Engineer: The target is a nucleotidyltransferase family protein from Pseudomonadota, and the binder is an antibody Fv.

Target sequence: MQDRFFADILTNRHNRAILERWPSLALPDGWLVAGCLFQTVWNLHSGHAPEAGIKDYDLFYFDTTDTSAAAERQVQARVSDALGDLGITVEVSNQARVHLWYESYFGEPYAALRNSREGIDRFLVPATCVGVRPGELYAPNGLEQLYEGVLTMNPRTPHRELFLKKAESYRSRWPWLRVVF

Starting design: VH: QVQLQQSGPGLVKPSQTLSLTCGISGDSVASPRDSWNWLRQSPSRGLEWLGRTAYEPKWKNDYAVSMKSRITINPDTSRNQFSLQLNSVTPEDTAVYYCARAQKIMEDDDERLLDVWGRGTLVTVSS VL: QSVLTQPPSASGTPGQRVTISCSGSSSIIGRSDVNWYQQVPGKPPKLLIYYDSIRLSGVSDRFSGSKSGTSASLAISGLQSEDEADYYCEAEDSSLNAVVFGGGTKLTVL

This is the structural model for those sequences.
């Protein structure tokens, strides 16, 4: 239900502001992703303010012309300046460089991604694999699990211990969510 | 590669202010994914966290309760470094002082991991 | 006094399994993930285990972490002489926005 999802996430004034300013962010293959989207939906279901407890607003982009950390920091600085009046934490991540640091933290090889959507595909929980940009939704697993509150382990990112930790964190804020094996 | 370079005097007299600086290469002190931490270690008290600064999107400082009355941590974005000032030192403040980065490793993650450490600076407080 | 309690020392012979405990309150260990650090003499602490049980890349699978209730444990199997070091547990106290460390455990390999 794409129209419902857009209506819900736009109740969050920060999501709305980010999307209204989208052209000025100049993010190649850019997407607003994950936490700020599905947390808004779960807040609405729980009768909470749309923005309640949302600490980070995450933006993916994809740029192979410079995959250095320094280039990512420059993009971060520009986006933080463009959104600085919102008083929120905005974090950018170049999906073209994830394979350069992933193994050092997770001990698993990670193939170079071809676009930002492949990064969205790999969140720990399929229900959280969501991204938007103006007029466009990417939800490779649909929206049913997100709205039903069903937490399953993503077969693309089968890190059982990390999944269980993330699911426990979500359930502490939204007790109605269900872990399904 | 992220590296941290500590500098500052190794000898401080009682009642004076201990002042240390940590230079950062390969990362930005203003990165929203990071916090910039000071710790110390002594034989009597072991490893102690003193405090941190983080950009969220204002600078937010957190200090150990025992240190709040004496400690200041300041970021310096123009030099890409952060500093420690500890006022009114006594010989009990003699320790090896470390700066460290704590970084979020996952999207939508609240916890940061102390993954990069400086080499340490021995500071002796003695008359 | 440390908010997280570790034994001050532990020992074993090569090939044995050694466990180092870390105890704290339900408001810290019960609510926060436990991280573990190894420190060899003359060097800064090195992160080994995060989120209670996840090994950092490059850490031998002889190291494992676990947590139950208000107690966390670091286990080292197949003990080797290079494992002789100090080991610290660490967790966030979210009520104080503070990082807390255990008192440390000196591991001796006999």
């Amino acid at each position: 239900m794409q129209d419902r999802f857009f209506a819900d996430i736009l109740t969050n004034r920060h999501n709305r502001a980010i999307l209204e300013r989208w052209p000025s962010l100049a993010l190649p293959d850019g997407w607003l992703v994950a936490g700020c989207l599905f947390q808004t939906v779960w807040n609405l279901h729980s009768g909470h303010a749309p923005e309640a407890g949302i600490k980070d607003y995450d933006l993916f982009y994809f740029d192979t012309t410079d995959t250095s950390a320094a280039a990512e920091r420059q993009v971060q600085a520009r986006v933080s300046d463009a959104l600085g009046d919102l008083g929120i934490t905005v974090e950018v991540s170049n999906q073209a460089r994830v394979h350069l640091w992933y193994e050092s933290y997770f001990g698993e090889p990670y193939a170079a991604l071809r676009n930002s959507r492949e990064g969205i595909d790999r969140f720990l929980v399929p229900a959280t694999c969501v991204g938007v940009r103006p007029g466009e939704l990417y939800a490779p697993n649909g929206l049913e699990q997100l709205y039903e509150g069903v937490l399953t382990m993503n077969p693309r990112t089968p890190h059982r211990e990390l999944f269980l930790k993330k699911a426990e964190s979500y359930r502490s804020r939204w007790p109605w969510l269900r872990v399904v094996f | 590669q992220v590296q941290l370079q500590q500098s500052g005097p190794g000898l401080v007299k009682p009642s004076q202010t201990l002042s240390l600086t940590c230079g950062i290469s390969g990362d930005s002190v203003a990165s929203p994914r990071d916090s910039w931490n000071w710790l110390r270690q002594s034989p009597s008290r072991g490893l102690e966290w003193l405090g941190r600064t983080a950009y969220e999107p204002k600078w937010k400082n957190d200090y150990a309760v025992s240190m709040k009355s004496r400690i200041t941590i300041n970021p310096d974005t123009s030099r890409n470094q952060f500093s420690l000032q500890l006022n009114s030192v006594t010989p009990e403040d003699t320790a090896v002082y470390y700066c460290a980065r704590a970084q979020k490793i996952m999207e939508d993650d609240d916890e940061r991991l102390l993954d990069v450490w400086g080499r340490g600076t021995l500071v002796t407080v003695s008359s | 006094q440390s908010v997280l309690t570790q034994p001050p020392s532990a020992s074993g012979t090569p090939g044995q399994r050694v466990t180092i405990s870390c105890s704290g309150s339900s408001s810290i260990i019960g609510r926060s993930d436990v991280n573990w650090y190894q420190q060899v003499p003359g060097k800064p602490p090195k992160l080994l285990i995060y989120y209670d049980s996840i090994r950092l890349s490059g850490v031998s699978d002889r190291f494992s972490g676990s947590k139950s209730g208000t107690s966390a444990s670091l286990a080292i199997s197949g003990l080797q002489s290079e494992d002789e070091a100090d080991y610290y547990c660490e967790a966030e106290d979210s009520s104080l926005n503070a990082v807390v460390f255990g008192g440390g455990t000196k591991l001796t390999v006999l």

How does it sit?

Analyst: Nothing here is measured in a lab; every structure and outcome is a computed prediction. H: and L: mark the antibody's heavy and light chains, each numbered sequentially, and unprefixed residues are the target's. CDR-H3 reaches Asp56, Glu91, Phe106, Phe123 and Lys166. CDR-H1 lies against Arg73, Gln76 and Glu91, while the light chain meets Tyr105 and the helix carrying Glu161, Leu162 and Lys165.

Engineer: Take H:Ser31→Tyr, H:Glu56→Arg and H:Asp108→Gly. The serine has no stable contact, the glutamate grazes Thr89, and the aspartate hydrogen-bonds to Gln39, Tyr170 and Lys166.

Analyst: The mutant scores below the starting design, which remains the parent. The tyrosine rests on Arg73 and Gln76, and the arginine still grazes Thr89. Glycine gives up the aspartate's hydrogen bonds, a plausible cost.

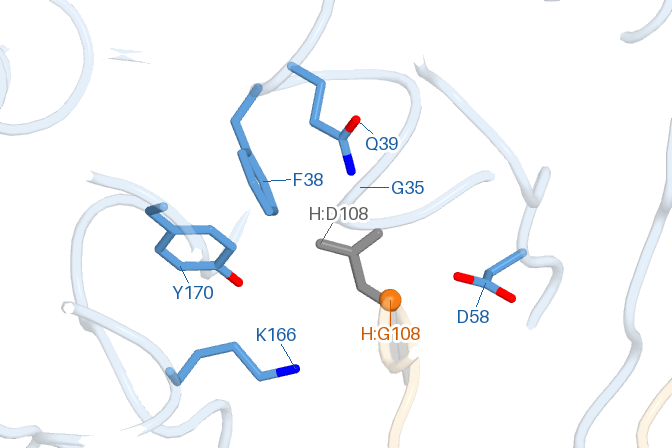
H:Asp108→Gly near Gln39, Lys166 and Tyr170, with the old side chain gray, the new orange and target residues blue. Dashes in these pictures mark polar contacts in a single prediction; the description keeps to bonds found in a majority of the models.

Engineer: What about H:Arg33→Tyr in CDR-H1, L:Tyr50→Phe in the framework and L:Leu56→Phe in CDR-L2? The arginine lies against Glu91, the tyrosine bonds to Tyr105's backbone, and the leucine touches Tyr105.

Analyst: Predicted affinity decreases sharply. No reliable pose emerges, so losing the charge or hydroxyl is only a possible explanation.

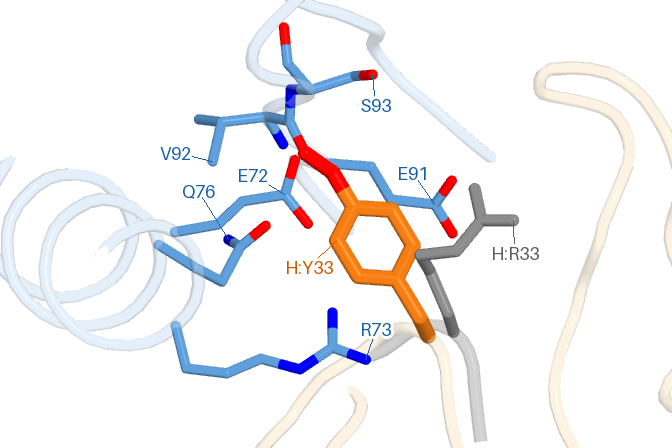
H:Arg33→Tyr near Glu72, Glu91 and Val92.

Engineer: And H:Arg33→Lys, at that Glu91 contact, with H:Glu56→Arg by Thr89 and L:Ser94→Lys, away from the interface?

Analyst: This scores above the parent and replaces it. H:Lys33 keeps Glu91, adding a salt bridge to Glu72 and a hydrogen bond to Val92's backbone. Its compact ammonium group seems suited to this acidic spot. The other mutations add no contacts, though their contributions aren't separated.

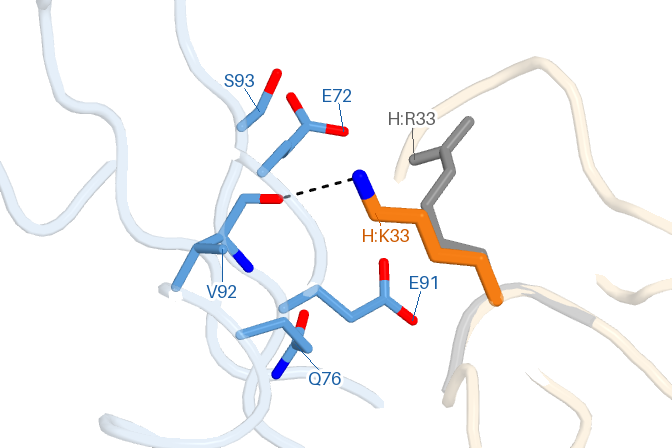
H:Arg33→Lys near Glu72, Glu91 and Val92.

Engineer: H:Ser28 skims Arg73, and L:Asp33 in CDR-L1 salt-bridges Lys165. What of H:Ser28→Ala with L:Asp33→Asn?

Analyst: The pair is predicted to be tolerated, scoring about level, and the parent stays. Alanine still skims Arg73. Asparagine hydrogen-bonds to Lys165, perhaps making up for the lost charge.

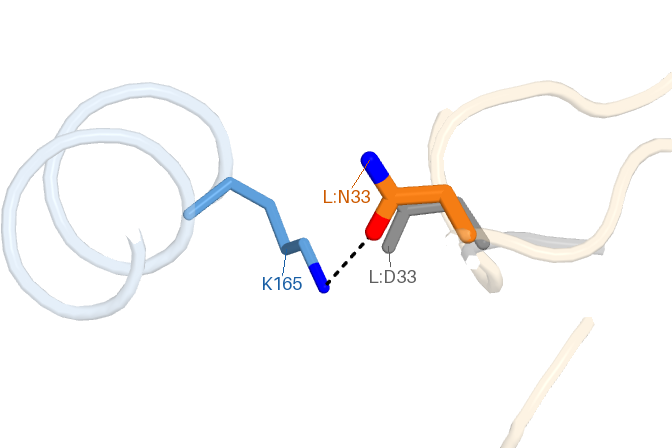
L:Asp33→Asn beside Lys165.

Engineer: Consider H:Ser28→Glu by Arg73, plus L:Asp52→Asn and L:Ser53→Thr in CDR-L2. The aspartate salt-bridges Lys165, and L:Ser53 brushes Glu161.

Analyst: Predicted affinity decreases. The glutamate lies against Arg73 and the threonine bonds to Glu161, but L:Asn52 loses hold of Lys165, which may outweigh both.

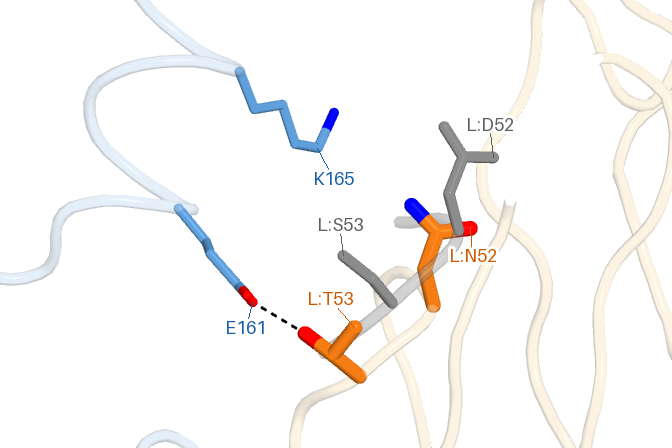
L:Ser53→Thr and L:Asp52→Asn near Glu161 and Lys165.

Engineer: H:Asp108 bonds to Gln39 but sits near the like-charged Asp58, and L:Leu56 grazes Ser104 and Tyr105. How do H:Asp108→Gln and L:Leu56→Glu fare?

Analyst: They are predicted to be severely damaging. The antibody has no dependable placement, so contacts can't explain why.

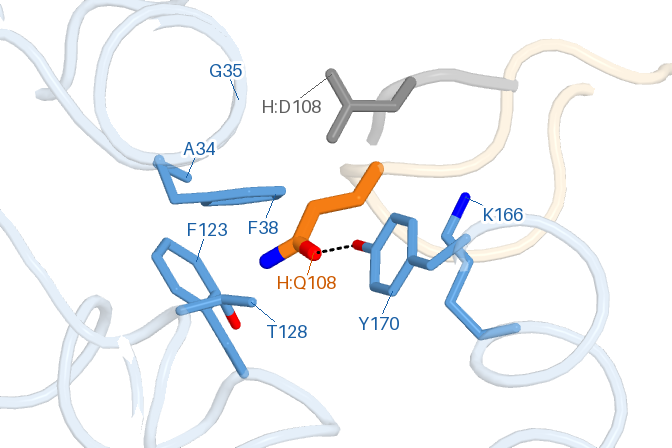
H:Asp108→Gln near Gly35, Phe38 and Lys166.

Engineer: Suppose H:Asp108→Gln comes with L:Asp33→Gln, at the Lys165 salt bridge.

Analyst: That scores below the parent. H:Gln108 touches Gly35 and bonds to Gln39, Asp58 and Lys166, yet L:Gln33 scarcely reaches Lys165. Since asparagine keeps a bond there and is tolerated, losing that contact may matter more than losing the charge.

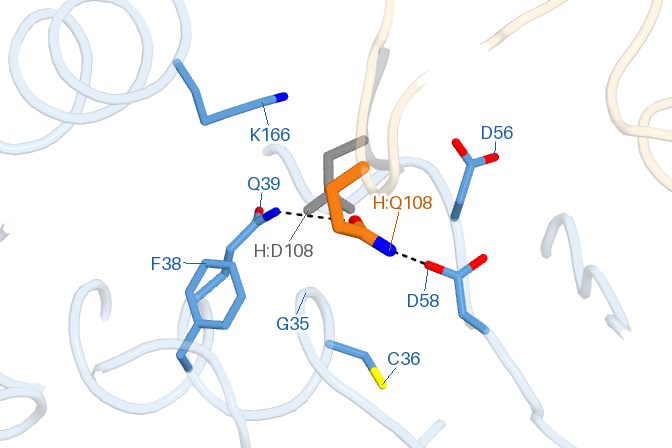
H:Asp108→Gln near Gln39, Asp58 and Lys166.

Engineer: What about H:Gly26→Ala, H:Pro32→Arg and H:Ile105→Val? The glycine's backbone bonds to Arg73, the proline rests on Gln76 and Glu91, and the isoleucine on Tyr105 and Phe106.

Analyst: Predicted affinity decreases greatly. The arginine bonds to Ser80 and the backbones of Ile88 and Val90, but leaves Glu91. Alanine loses the Arg73 bond, valine keeps only Phe106, and H:Lys33 releases Val92. The new polar contacts apparently can't replace the original fit.

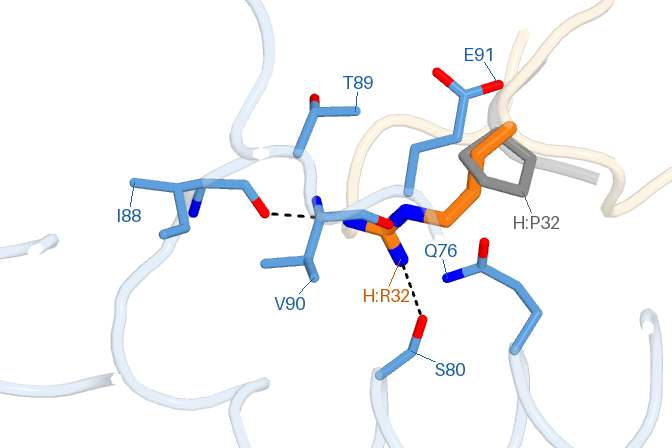
H:Pro32→Arg near Gln76, Ser80, Ile88 and Val90.

Engineer: Take H:Pro57→Arg, H:Ile105→Tyr and H:Asp110→Thr. The CDR-H2 proline covers Gly87 to Thr89, the isoleucine meets Tyr105 and Phe106, and the aspartate pairs with Lys55.

Analyst: The mutant scores far below the parent, with no trustworthy pose. Crowding or the lost charge could be responsible.

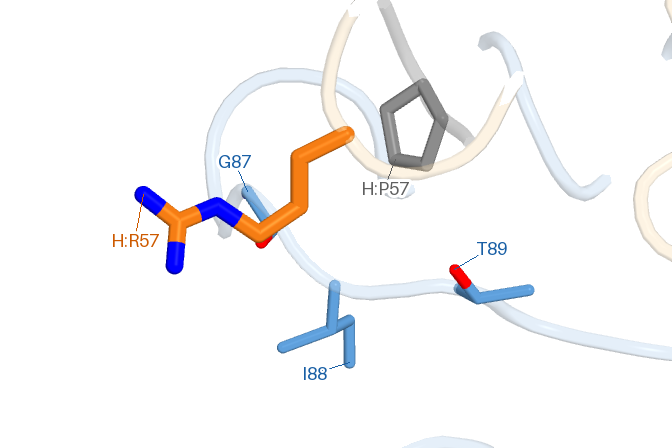
H:Pro57→Arg beside Gly87, Ile88 and Thr89.

Engineer: And H:Asp27→Glu, H:Lys104→Tyr and H:Glu107→Gly? The aspartate brushes Arg73, the lysine bridges Asp56 and Glu91, and the glutamate touches Phe123 while its backbone bonds to Lys166.

Analyst: The combination is predicted to be highly damaging, and the pose is uncertain. Removing the cation between those target acids is a plausible cause, but it isn't isolated.

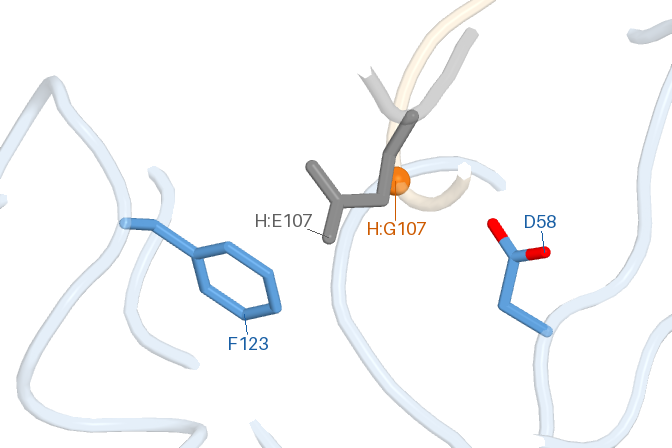
H:Glu107→Gly near Asp58 and Phe123.

Engineer: What of H:Glu107→Arg, at that Phe123 contact, with L:Ile28→Leu, which lies off the interface?

Analyst: Predicted affinity increases, making this the parent. Arginine keeps Phe123 and the backbone bond to Lys166, and also lies against Asp58, where a positive charge probably fits better. The leucine makes no lasting contact, though an indirect effect is possible.

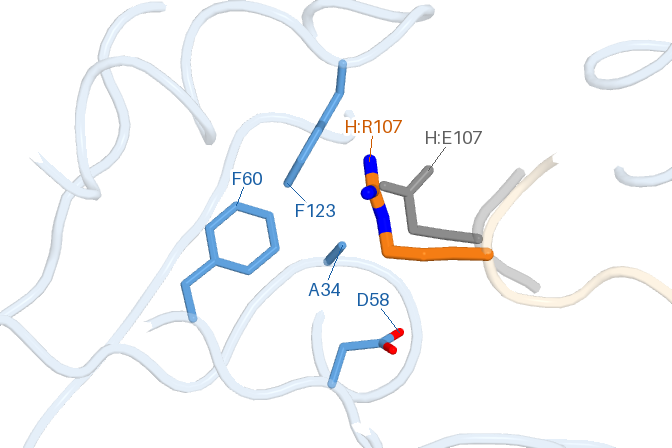
H:Glu107→Arg near Asp58, Phe60 and Phe123.

Engineer: Consider H:Arg101→Ser, H:Asp109→Val and L:Ile54→Phe. The arginine grazes Tyr105, the aspartate skims Lys55 and Lys166, and the CDR-L2 isoleucine rests on Glu161 and Leu162.

Analyst: It scores far below the parent. Serine loses contact, valine just brushes Leu162, and phenylalanine keeps the isoleucine's partners. H:Lys33, H:Gln103 and H:Met106 lose packing, suggesting a wider shift in fit.

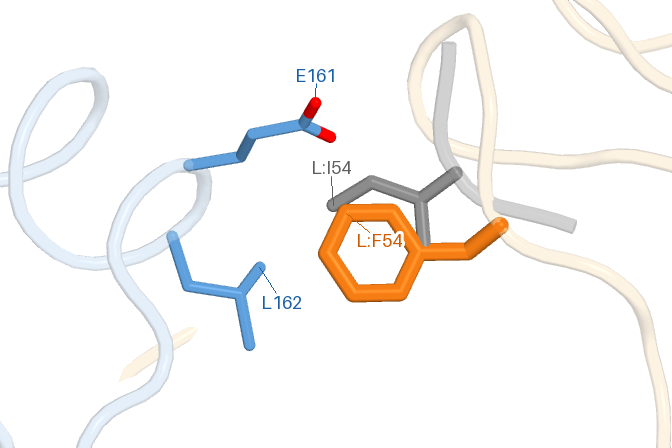
L:Ile54→Phe beside Glu161 and Leu162.

Engineer: H:Gln103 hydrogen-bonds to Tyr105, and H:Met106 lies against Leu124, Leu162 and Lys166. How about H:Gln103→Val with H:Met106→Asp?

Analyst: The pair is predicted to be advantageous and becomes the parent. Valine only skims Tyr105, but H:Asp106 salt-bridges Lys166, as H:Asp109 now does too. Charge pairing may be worth more here than the lost hydrophobic packing, though valine could also contribute.

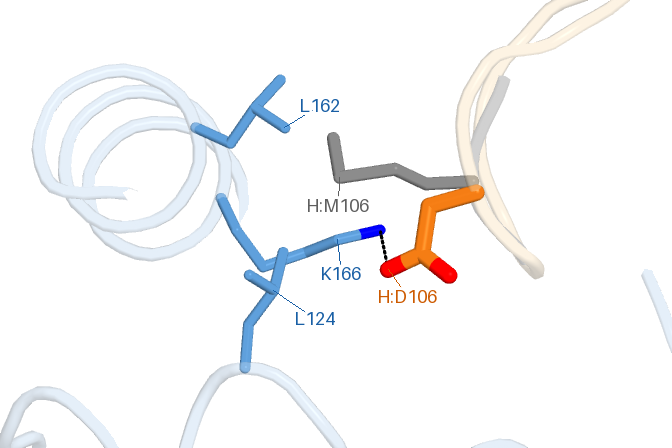
H:Met106→Asp near Leu124, Leu162 and Lys166.

Engineer: What about H:Ser31→Tyr with L:Ile29→Leu, where neither old residue holds a target contact?

Analyst: Predicted affinity decreases steeply. The leucine stays off the target, while the tyrosine bonds to Glu72 and leans on Arg73. Its bulk may displace CDR-H1, since H:Gly26 loses its Arg73 bond, H:Pro32 its Glu91 packing and H:Lys33 its Glu72 bridge.

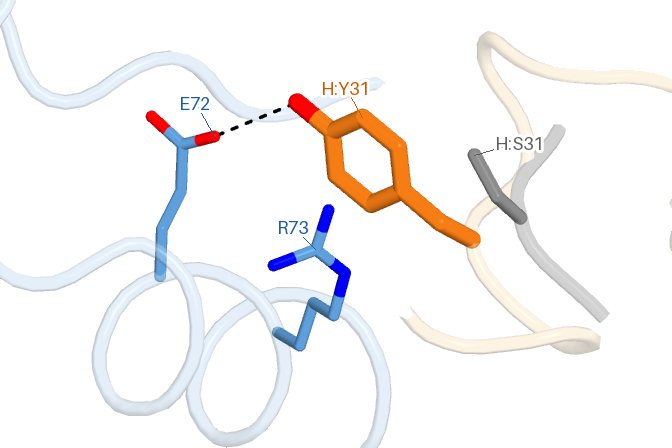
H:Ser31→Tyr near Glu72 and Arg73.

Engineer: Combine H:Ser31→Tyr with H:Asp106→Leu and H:Asp108→Gly. H:Asp106 pairs with Lys166, and H:Asp108 bonds to Gln39 and, through its backbone, Asp56.

Analyst: That scores far below the parent. Leucine reaches Phe106 and Leu124 but forfeits the salt bridge, and glycine loses the hydrogen bonds. With tyrosine on Arg73 and Gln76, H:Pro32 and H:Lys33 suffer the same losses. All could contribute.

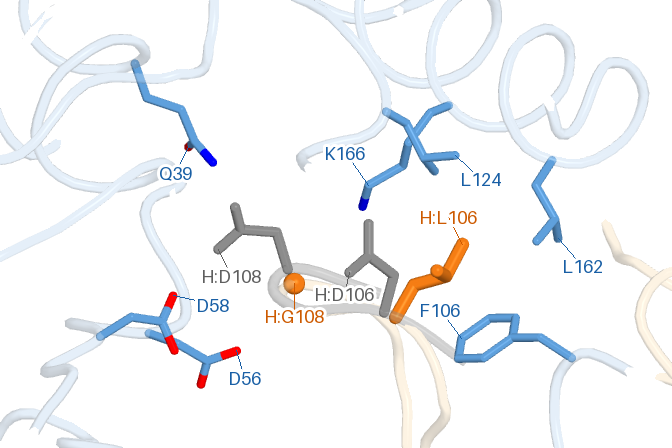
H:Asp108→Gly and H:Asp106→Leu near Gln39, Asp56, Phe106 and Lys166.

Engineer: And H:Ile105→Tyr with L:Ile54→Phe? Both isoleucines touch Leu162; the first also meets Phe106, the second Glu161.

Analyst: They are predicted to be very damaging, leaving no credible pose. Aromatic rings may be too large around Leu162.

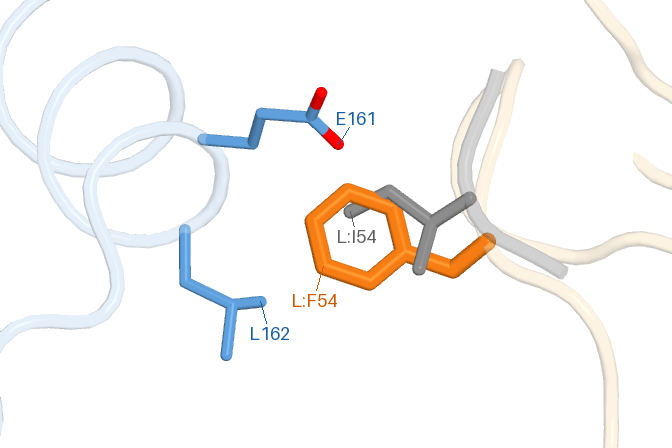
L:Ile54→Phe near Glu161 and Leu162.

Engineer: What about H:Ser31→Tyr and H:Asp106→Leu, changing the free serine and the Lys166 partner while keeping H:Asp108?

Analyst: It scores below the parent. Leucine rests on Phe106 and Lys166, but neither it nor H:Asp109 forms a salt bridge to that lysine. Tyrosine again meets Arg73 and Gln76, with the same CDR-H1 losses. The drop is smaller than with H:Asp108→Gly included, suggesting that aspartate helps despite its acidic neighbors.

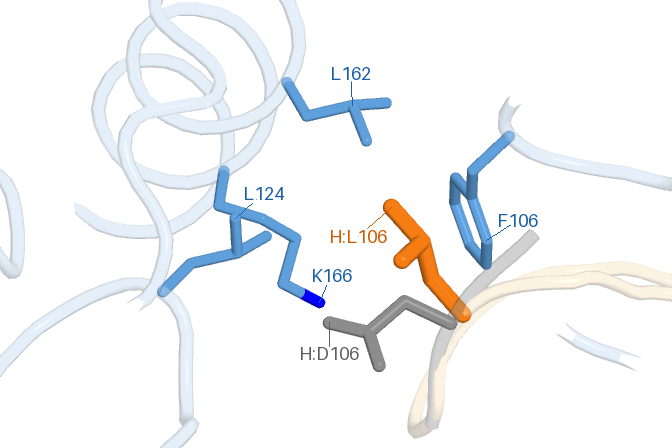
H:Asp106→Leu near Phe106, Leu124 and Lys166.

Engineer: Which design is best overall?

Analyst: The one carrying H:Arg33→Lys, H:Glu56→Arg, H:Gln103→Val, H:Met106→Asp, H:Glu107→Arg, L:Ile28→Leu and L:Ser94→Lys. It scores far above the start, with a confidently predicted interface.

Final design: VH: QVQLQQSGPGLVKPSQTLSLTCGISGDSVASPKDSWNWLRQSPSRGLEWLGRTAYRPKWKNDYAVSMKSRITINPDTSRNQFSLQLNSVTPEDTAVYYCARAVKIDRDDDERLLDVWGRGTLVTVSS VL: QSVLTQPPSASGTPGQRVTISCSGSSSLIGRSDVNWYQQVPGKPPKLLIYYDSIRLSGVSDRFSGSKSGTSASLAISGLQSEDEADYYCEAEDKSLNAVVFGGGTKLTVL

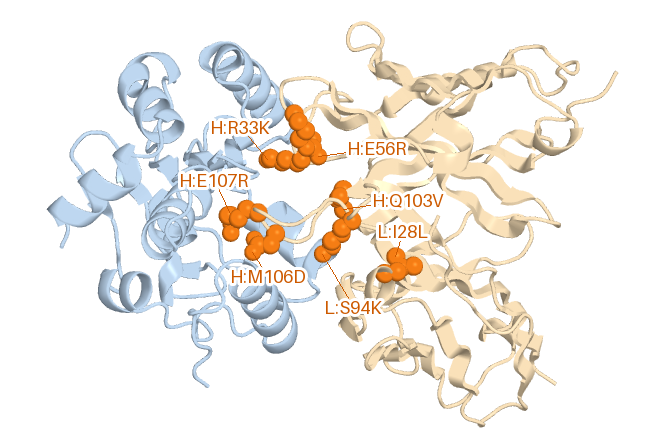
The final complex, with the target pale blue, the binder pale orange and changed side chains as orange spheres.

Engineer: What does this target want from a binder?

Analyst: The predictions favor matched charges, although mutations made together leave individual credit uncertain. Positive side chains suit H:Lys33 by Glu72, H:Lys104 between Asp56 and Glu91, and H:Arg107 by Asp58. Acids suit H:Asp106 and H:Asp109 at Lys166, H:Asp110 at Lys55, and L:Asp52 and L:Asp33 at Lys165, with asparagine tolerated at the last. H:Asp108 supplies a hydrogen bond to Gln39.

They also favor compact packing: H:Gly26 by Arg73, H:Pro32 on Gln76 and Glu91, H:Pro57 on Gly87 to Thr89, and H:Ile105 and L:Ile54 around Leu162. They argue against aromatics replacing those isoleucines or H:Ser31, glycine replacing H:Asp108, and new contacts that come at the expense of the salt bridges.